Engineer: The surface to cover is a strand-and-loop patch flanked by helices on the putative pre-16S rRNA nuclease from Candidatus Komeilibacteria. The binder is a 71-residue helical miniprotein. These are the two chains.

Target sequence: MRKYLGIDYGDVRIGLALADESNLALPFKIIDTDPKLWDTLEALLRSEGITDLVVGWPISMSGAENERTNKTGIFIAELERRFSLPVHKSDERLSTVAARKESSRARVDAQAAAHILQAYLDSHGPYNTV

Starting binder sequence: MKSIIEKIIEIIEKLAKDPAGRHAVRFIRRVIAENPDDEDYVVDWALEYLQFYLEHRRRRRRRRRRRRRRR

Folding the sequences together gives this model.
């Protein structure tokens, strides 16, 4: 049984979303981007039974990497090192997340994570049985 | 009337004979449990979860129609 945690990584806050076998991604939580985040994630991964991580991949329209892309890559490497779970990248150009963001309201960041996760699931999920 | 949240859950439960509706109701109940004294916050999230559920349901119906046409 697969359970997915979607992650919108940011310098100040991280948005989180969850999906289960229903493939519906829902906004879940916001956490601060500080050293305690790793303990918080470990607890969430355990309590929610997460099997897969999906991280938004902030790539420019030209495909070039930038500072935000590099920081996200470092974050992904640390996820892989700490948790031994598959980490999938969801291209943010494929979701409505690119239309976001002048607001730093916590709900918006969790919504962004849900859209990131849903775009991944829609691209990589099979058709559901009727 | 306290029960706009209960009405939202009822709407989802009426529509949901599927795992996605149960998933959305679990999220609503978690927000209630975590925020017992902030009804406006809970209502805002419950409406958000309903909106995500309804859009998910529409996407699934569209995918089913497209598969049938391809056959």
């Amino acid at each position: 049984m697969r359970k997915y945690l979607g992650i919108d990584y940011g310098d100040v806050r991280i948005g989180l979303a969850l999906a289960d076998e229903s493939n519906l991604a829902l906004p879940f939580k916001i956490i601060d981007t500080d050293p305690k985040l790793w303990d918080t994630l470990e607890a969430l991964l355990r309590s929610e039974g997460i099997t897969d991580l999906v991280v938004g991949w902030p790539i420019s329209m030209s495909g070039a990497e930038n500072e935000r892309t590099n920081k996200t890559g470092i974050f992904i490497a640390e996820l892989e090192r700490r948790f031994s779970l598959p980490v999938h990248k969801s291209d943010e150009r494929l979701s409505t997340v690119a239309a976001r963001k002048e607001s730093s309201r916590a709900r918006v960041d969790a919504q962004a994570a849900a859209h990131i996760l849903q775009a991944y699931l829609d691209s990589h999920g099979p058709y559901n049985t009727v | 009337m306290k029960s706009i949240i209960e009405k939202i859950i009822e709407i989802i439960e009426k529509l949901a004979k599927d795992p996605a509706g149960r998933h959305a109701v679990r999220f609503i109940r978690r927000v209630i449990a975590e925020n017992p004294d902030d009804e406006d916050y809970v209502v805002d999230w419950a409406l958000e979860y309903l909106q995500f559920y309804l859009e998910h349901r529409r996407r699934r119906r569209r995918r089913r129609r497209r598969r049938r046409r391809r056959r």

What holds them together at the start?

Analyst: A structure prediction model generated the structures and binding outcomes discussed here; none were measured. In the starting model, two binder helices do the work. On helix 2, A20, H23 and F27 lie over target L18, A19, L24, L26 and F28, while R26 pairs with target D20 and R30 with target E48. On helix 3, W45, Y49 and F52 cover target P27 and its neighbors. Y53 and H56 reach target L24, E48 hydrogen-bonds to target Q111, and R59 pairs with target D122. The patch is therefore greasy in the middle and charged around the rim.

Engineer: The first candidate makes three edits to that baseline: A20->V and R30->Y on helix 2, and R59->K on helix 3. How does it fare?

Analyst: It ranks far worse, so the baseline stands. A20 touches target L24, R30 lies on target F28 and pairs with target E48, and R59 pairs with target D122. With the edits, the model no longer places the binder reliably, so there are no new contacts to interpret. Losing the charge of R30 opposite E48 may contribute, but the three edits can't be separated.

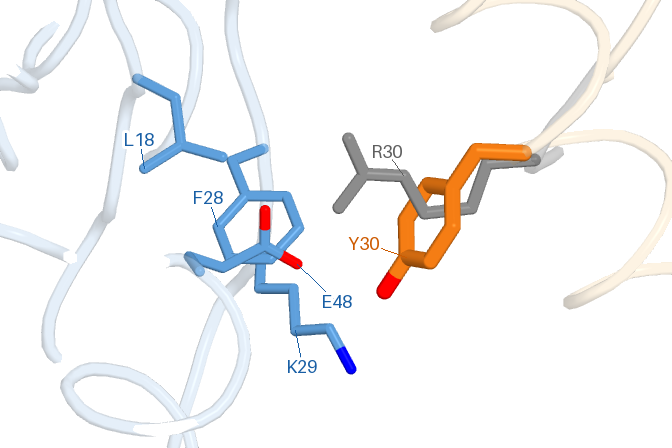
R30->Y laid onto the starting pose, near target L18, F28, K29 and E48, with the old side chain gray, the new one orange and the target's residues blue. The close-ups each come from a single predicted structure, whose polar contacts are dashed; only those that persist from model to model count as bonds in the text.

Engineer: The next candidate has A24->L and R30->D on helix 2, with F52->H on helix 3. Does it help?

Analyst: No, it is predicted to diminish binding, and the baseline is unchanged. F52 covers target L26, P27, A114 and H115. H52 instead meets L24 and Q118 and hydrogen-bonds to the backbone of A25, in a pose that has shifted. D30 loses both the F28 contact and the E48 salt bridge, plausibly because it puts a negative charge where the target is already negative. L24 of the binder adds little, its contact with target L26 staying slight.

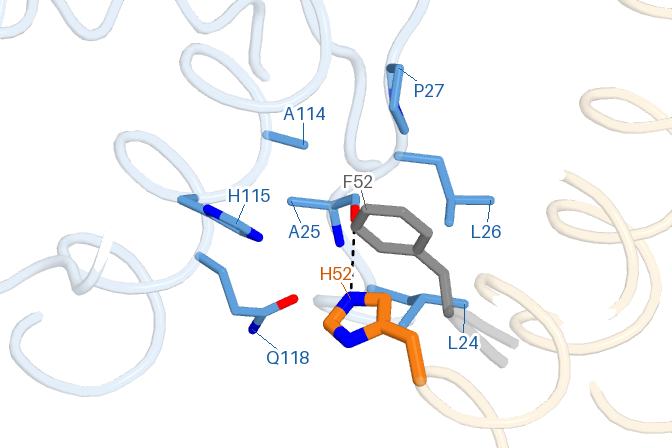
F52->H, shown with target L24, A25, L26, P27, A114, H115 and Q118.

Engineer: Now F27->K on helix 2 and F52->W on helix 3, together. What happens?

Analyst: Predicted affinity decreases sharply, and the baseline is kept. F27 had been lying against target L18, L26 and F28, and F52 against L26, P27, A114 and H115. The model finds no dependable pose for the edited binder. A charged lysine suits a greasy pocket poorly, which is a likely factor, but the role of W52 remains open.

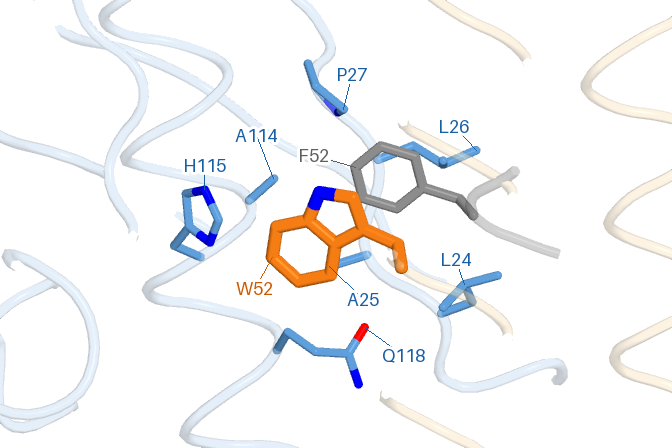
F52->W, shown with target L24, A25, L26, P27, A114, H115 and Q118.

Engineer: The next candidate changes helix 3 only: F52->V and R60->H. Better or worse?

Analyst: Worse, so it isn't carried forward. V52 keeps target L26 but gives up P27, A114 and H115, probably because valine is too small to span what phenylalanine covers. R60 made only a slight contact with target S22, and H60 makes no lasting one. Nearby, R59 also loses its contact with target Q118.

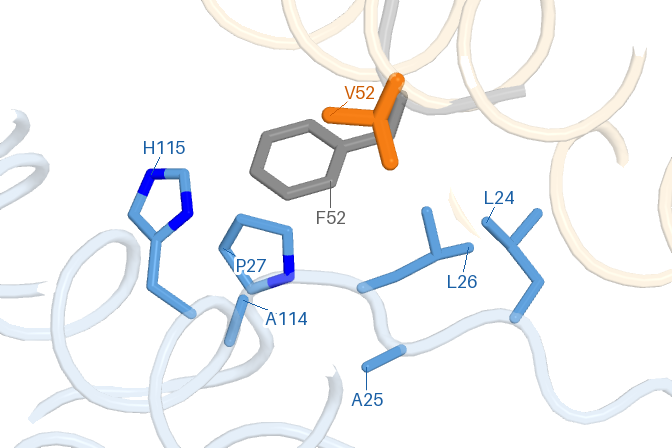
F52->V, shown with target L24, A25, L26, P27, A114 and H115.

Engineer: What about R30->F and E34->A on helix 2, plus R70->N near the end of helix 3?

Analyst: That candidate is expected to hurt binding badly, and the baseline holds. R30 pairs with target E48 and rests on F28, E34 sits loosely near target K29, and R70 touches nothing on the target. The edited complex has no trustworthy pose. F30 could in principle suit F28, but it can't answer the charge of E48, which may be part of the problem.

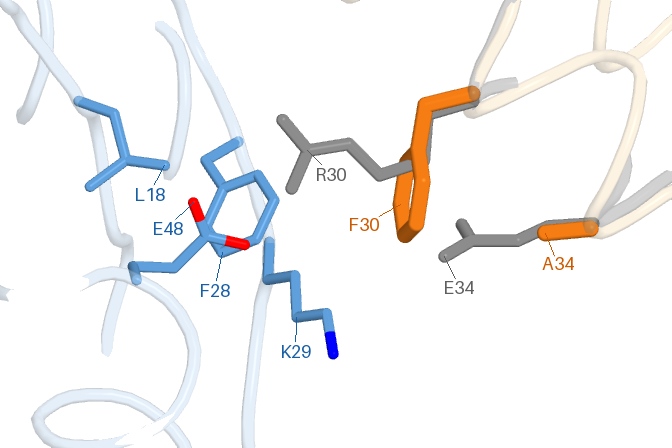
R30->F and E34->A, shown with target L18, F28, K29 and E48.

Engineer: Two histidines change next: H23->F on helix 2 and H56->F on helix 3. What is the result?

Analyst: The pair is predicted to boost binding, and this candidate becomes the baseline. H23 hydrogen-bonds to target D20 and to the backbone of L24. F23 gives up both bonds but still covers A19, D20, L24 and L26, and adds L18. F56 loses a hydrogen bond to the backbone of S22, keeps N23 and L24, and gains Q118. The likely reason is that greasy rings suit this leucine-rich surface better than polar ones, though the pair doesn't show which edit matters more.

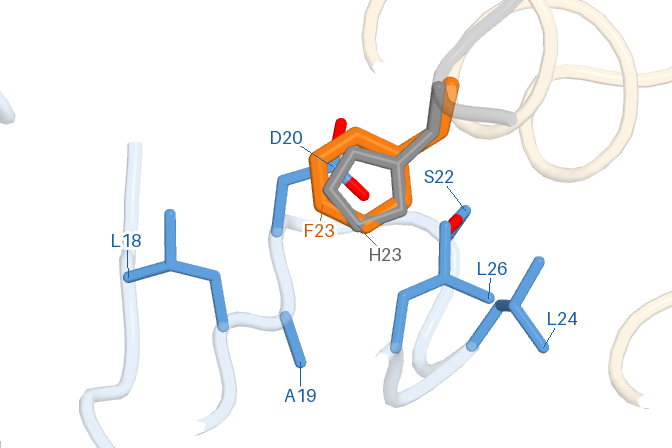
H23->F, shown with target L18, A19, D20, S22, L24 and L26.

Engineer: From that new baseline, helix 3 takes W45->N and F52->P. Does it gain anything?

Analyst: It ranks worse and is set aside. W45 covers target P27 and R107, whereas N45 only grazes R107. P52 keeps L26 but loses P27, A114 and H115, and E48 lets go of target Q111. Both edits remove aromatic surface, and proline also tends to disrupt a helix, so either could be responsible.

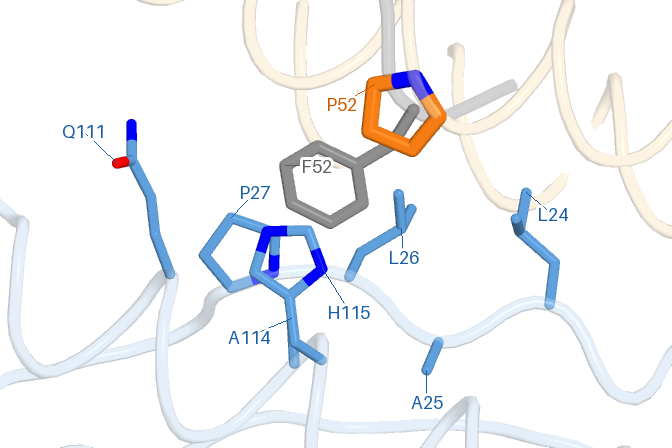
F52->P, shown with target L24, A25, L26, P27, Q111, A114 and H115.

Engineer: F27->I on helix 2 and F56->W on helix 3 come next. How do they do?

Analyst: Predicted affinity decreases, so the baseline remains. I27 keeps target L26 but loses L18 and F28, and R30 loses F28 as well. W56 holds N23 and L24 and adds a hydrogen bond to the backbone of N23, but drops Q118. W45 picks up target A110. The shorter reach of isoleucine is a plausible cause, and the contribution of W56 is unclear.

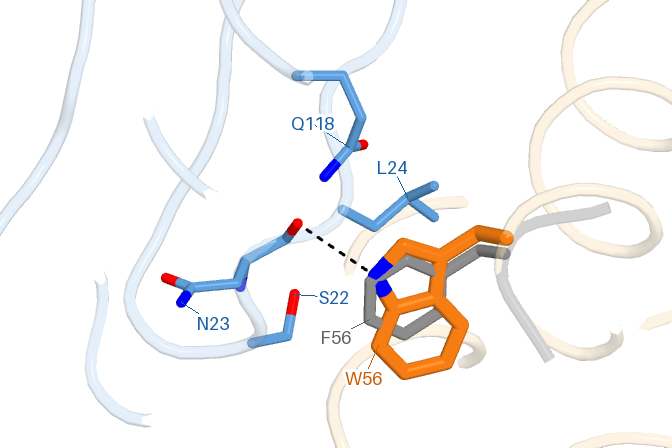
F56->W, shown with target S22, N23, L24 and Q118.

Engineer: The following candidate combines A20->I on helix 2 with E48->F and F56->N on helix 3. Any benefit?

Analyst: None: it ranks far worse, and the baseline stays. I20 still touches target L24, just as A20 does. F48 keeps Q111 and adds P27 and R107, yet loses its hydrogen bond. N56 holds only L24, without N23 or Q118, while F23 loses L18 and Y53 loses L24. Swapping a greasy ring for a small polar group at 56 probably weakens that end, though the contacts don't fully explain so large a drop.

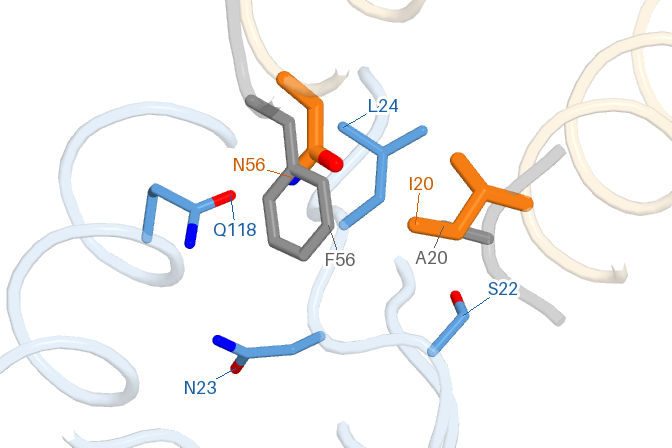
F56->N and A20->I, shown with target S22, N23, L24 and Q118.

Engineer: Now I5->R on helix 1, F27->M on helix 2 and R63->K on helix 3. Where does this land?

Analyst: It ranks better and replaces the baseline. M27 touches the same target residues as F27: L18, L26 and F28. R5, like I5, meets nothing on the target. K63 swaps a salt bridge with target D122 for loose contacts with D122 and Y127, while F52 gains Q111. Methionine is long and greasy enough to fill the role of phenylalanine, but the contacts don't show where the improvement comes from.

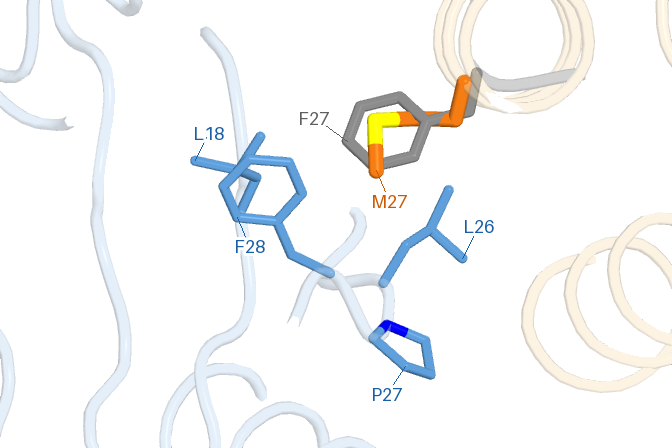
F27->M, shown with target L18, L26, P27 and F28.

Engineer: Against that, the next candidate has I12->M on helix 1, with Y53->A and K63->R on helix 3. Is it an advance?

Analyst: It is expected to hurt binding, so the baseline is retained. Position 12 has no target contact either way. A53 only grazes target L24, which Y53 covers, and F52 loses Q111. R63 restores the salt bridge with D122, evidently without making up the difference. The lost greasy surface at 53 is the likeliest cause.

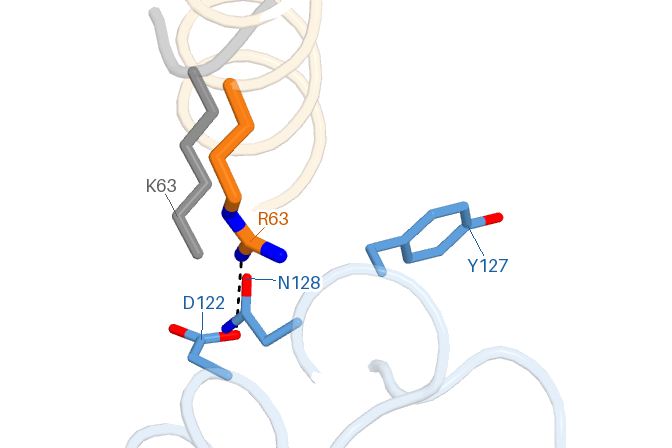
K63->R, shown with target D122, Y127 and N128.

Engineer: Then F23->L and M27->N on helix 2, with Q51->R on helix 3. What does the model say?

Analyst: It predicts a large loss of affinity, and nothing is carried forward. L23 keeps L18, A19, D20 and L26 but gives up L24. N27 merely brushes the greasy residues M27 covers, as expected of a short polar side chain. R51 loses a slight contact with target E102, and binder R26 now sits near target K3, a like charge. Position 27 looks the most damaged, but the edits aren't separated.

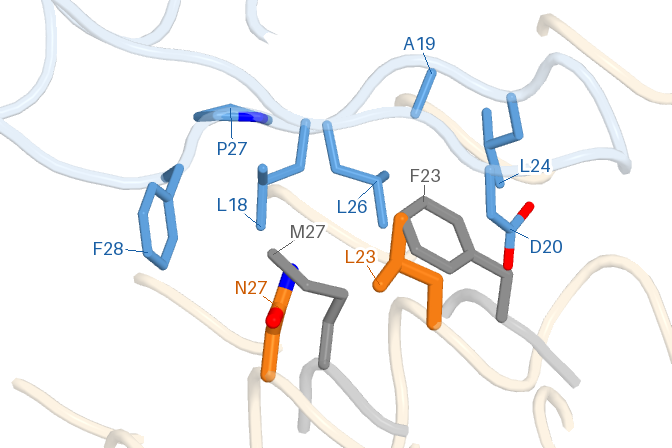
F23->L and M27->N, shown with target L18, A19, D20, L24, L26, P27 and F28.

Engineer: Helix 3 next takes E48->L, R60->E and K63->R. Which way does that go?

Analyst: Neither: it ranks about level, and the baseline stays. L48 loses the hydrogen bond to target Q111 but still touches it and adds P27. E60 drops slight contacts with S22, N23 and Y127. R63 regains its salt bridge with D122, and D44 pairs with target R107. Greasy contact may be substituting for polar contact at 48, with little net effect.

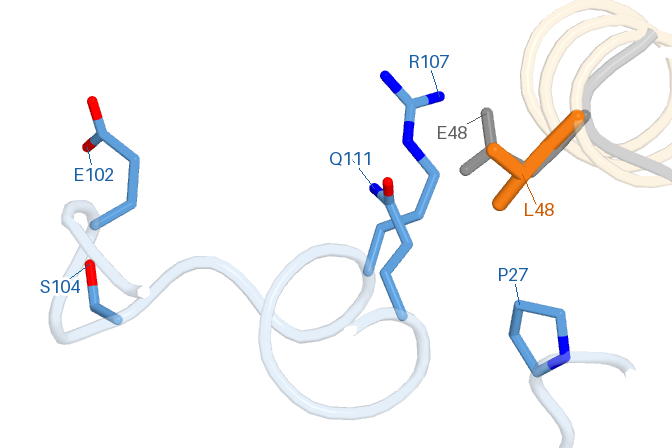
E48->L, shown with target P27, E102, S104, R107 and Q111.

Engineer: And F23->A with M27->V on helix 2, plus Y53->W on helix 3?

Analyst: That ranks far worse, leaving the baseline alone. A23 only skims D20, S22 and L26, where F23 covers five target residues. V27 keeps L26 but loses L18 and F28, while W53 still meets L24 as Y53 does. Two smaller side chains probably leave the greasy patch underfilled.

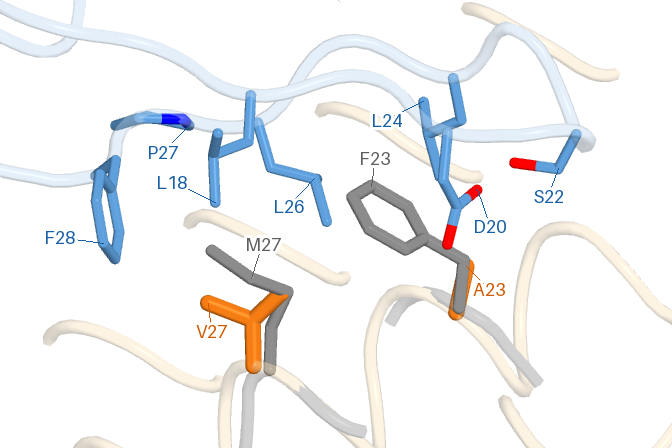
F23->A and M27->V, shown with target L18, D20, S22, L24, L26, P27 and F28.

Engineer: What if P19->A on helix 2 joins E48->L on helix 3?

Analyst: Binding is predicted to stay about the same, so the baseline isn't replaced. Position 19 makes only a faint contact with target S22 either way. L48 again trades its hydrogen bond to Q111 for greasier contact, this time with P27 and R107 as well as Q111, which fits a roughly even exchange.

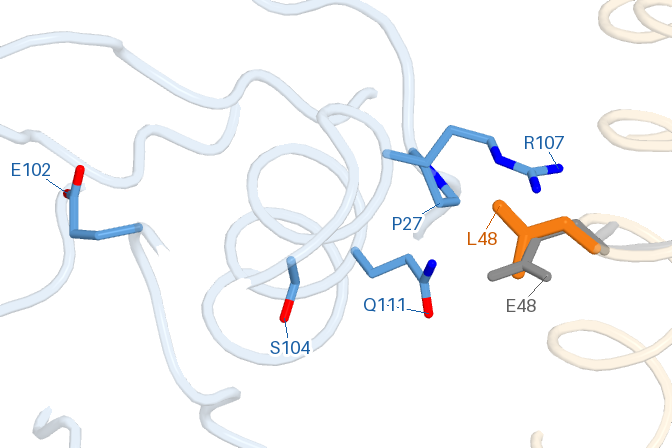
E48->L beside P19->A, shown with target P27, E102, S104, R107 and Q111.

Engineer: And D40->E with R60->E, both on helix 3?

Analyst: No real change, and the baseline is kept. Position 40 has no target contact before or after. E60 leaves its loose contacts and sits near target D122, a like charge, but K63 now forms a salt bridge with D122, which may offset it.

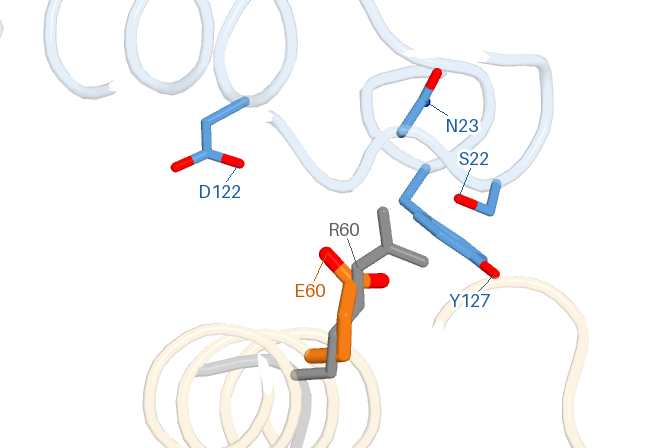
R60->E, shown with target S22, N23, D122 and Y127.

Engineer: So which design comes out on top?

Analyst: The current baseline, which is the start plus I5->R, H23->F, F27->M, H56->F and R63->K. It ranks far better than the start, with a confidently predicted interface.

Final binder sequence: MKSIREKIIEIIEKLAKDPAGRFAVRMIRRVIAENPDDEDYVVDWALEYLQFYLEFRRRRRRKRRRRRRRR

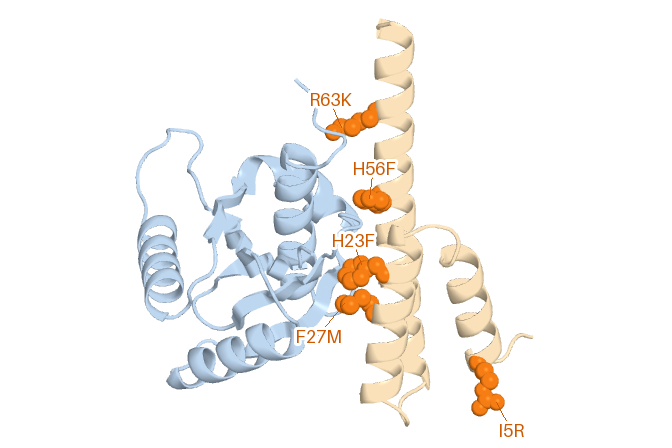
The whole final complex, with the target pale blue, the binder pale orange and the side chains that differ from the start as orange spheres.

Engineer: What does this target want from a binder?

Analyst: The predictions favor a greasy core with matched charges around it. At 23, phenylalanine over target L18, L24 and L26 does best; leucine and alanine appear only in much weaker candidates. Position 27 favors a long, greasy side chain, methionine or phenylalanine, over lysine, asparagine or the shorter isoleucine and valine. At 52, phenylalanine reaches L26, P27, A114 and H115, and every replacement tried came with a loss. Position 56 favors phenylalanine, and 53 seems to need a large aromatic.

At the rim, keep arginine at 30, facing target E48 and F28; tyrosine, phenylalanine and aspartate there all came with losses. R26 pairs with target D20 throughout the final model's interface, though it was never edited. Position 48 tolerates glutamate or leucine, and 60 seems lenient. Avoid small or polar side chains over the leucines, and negative charge facing E48. Most edits came in groups, so these are leanings, not proofs, and whether the design truly binds is unknown.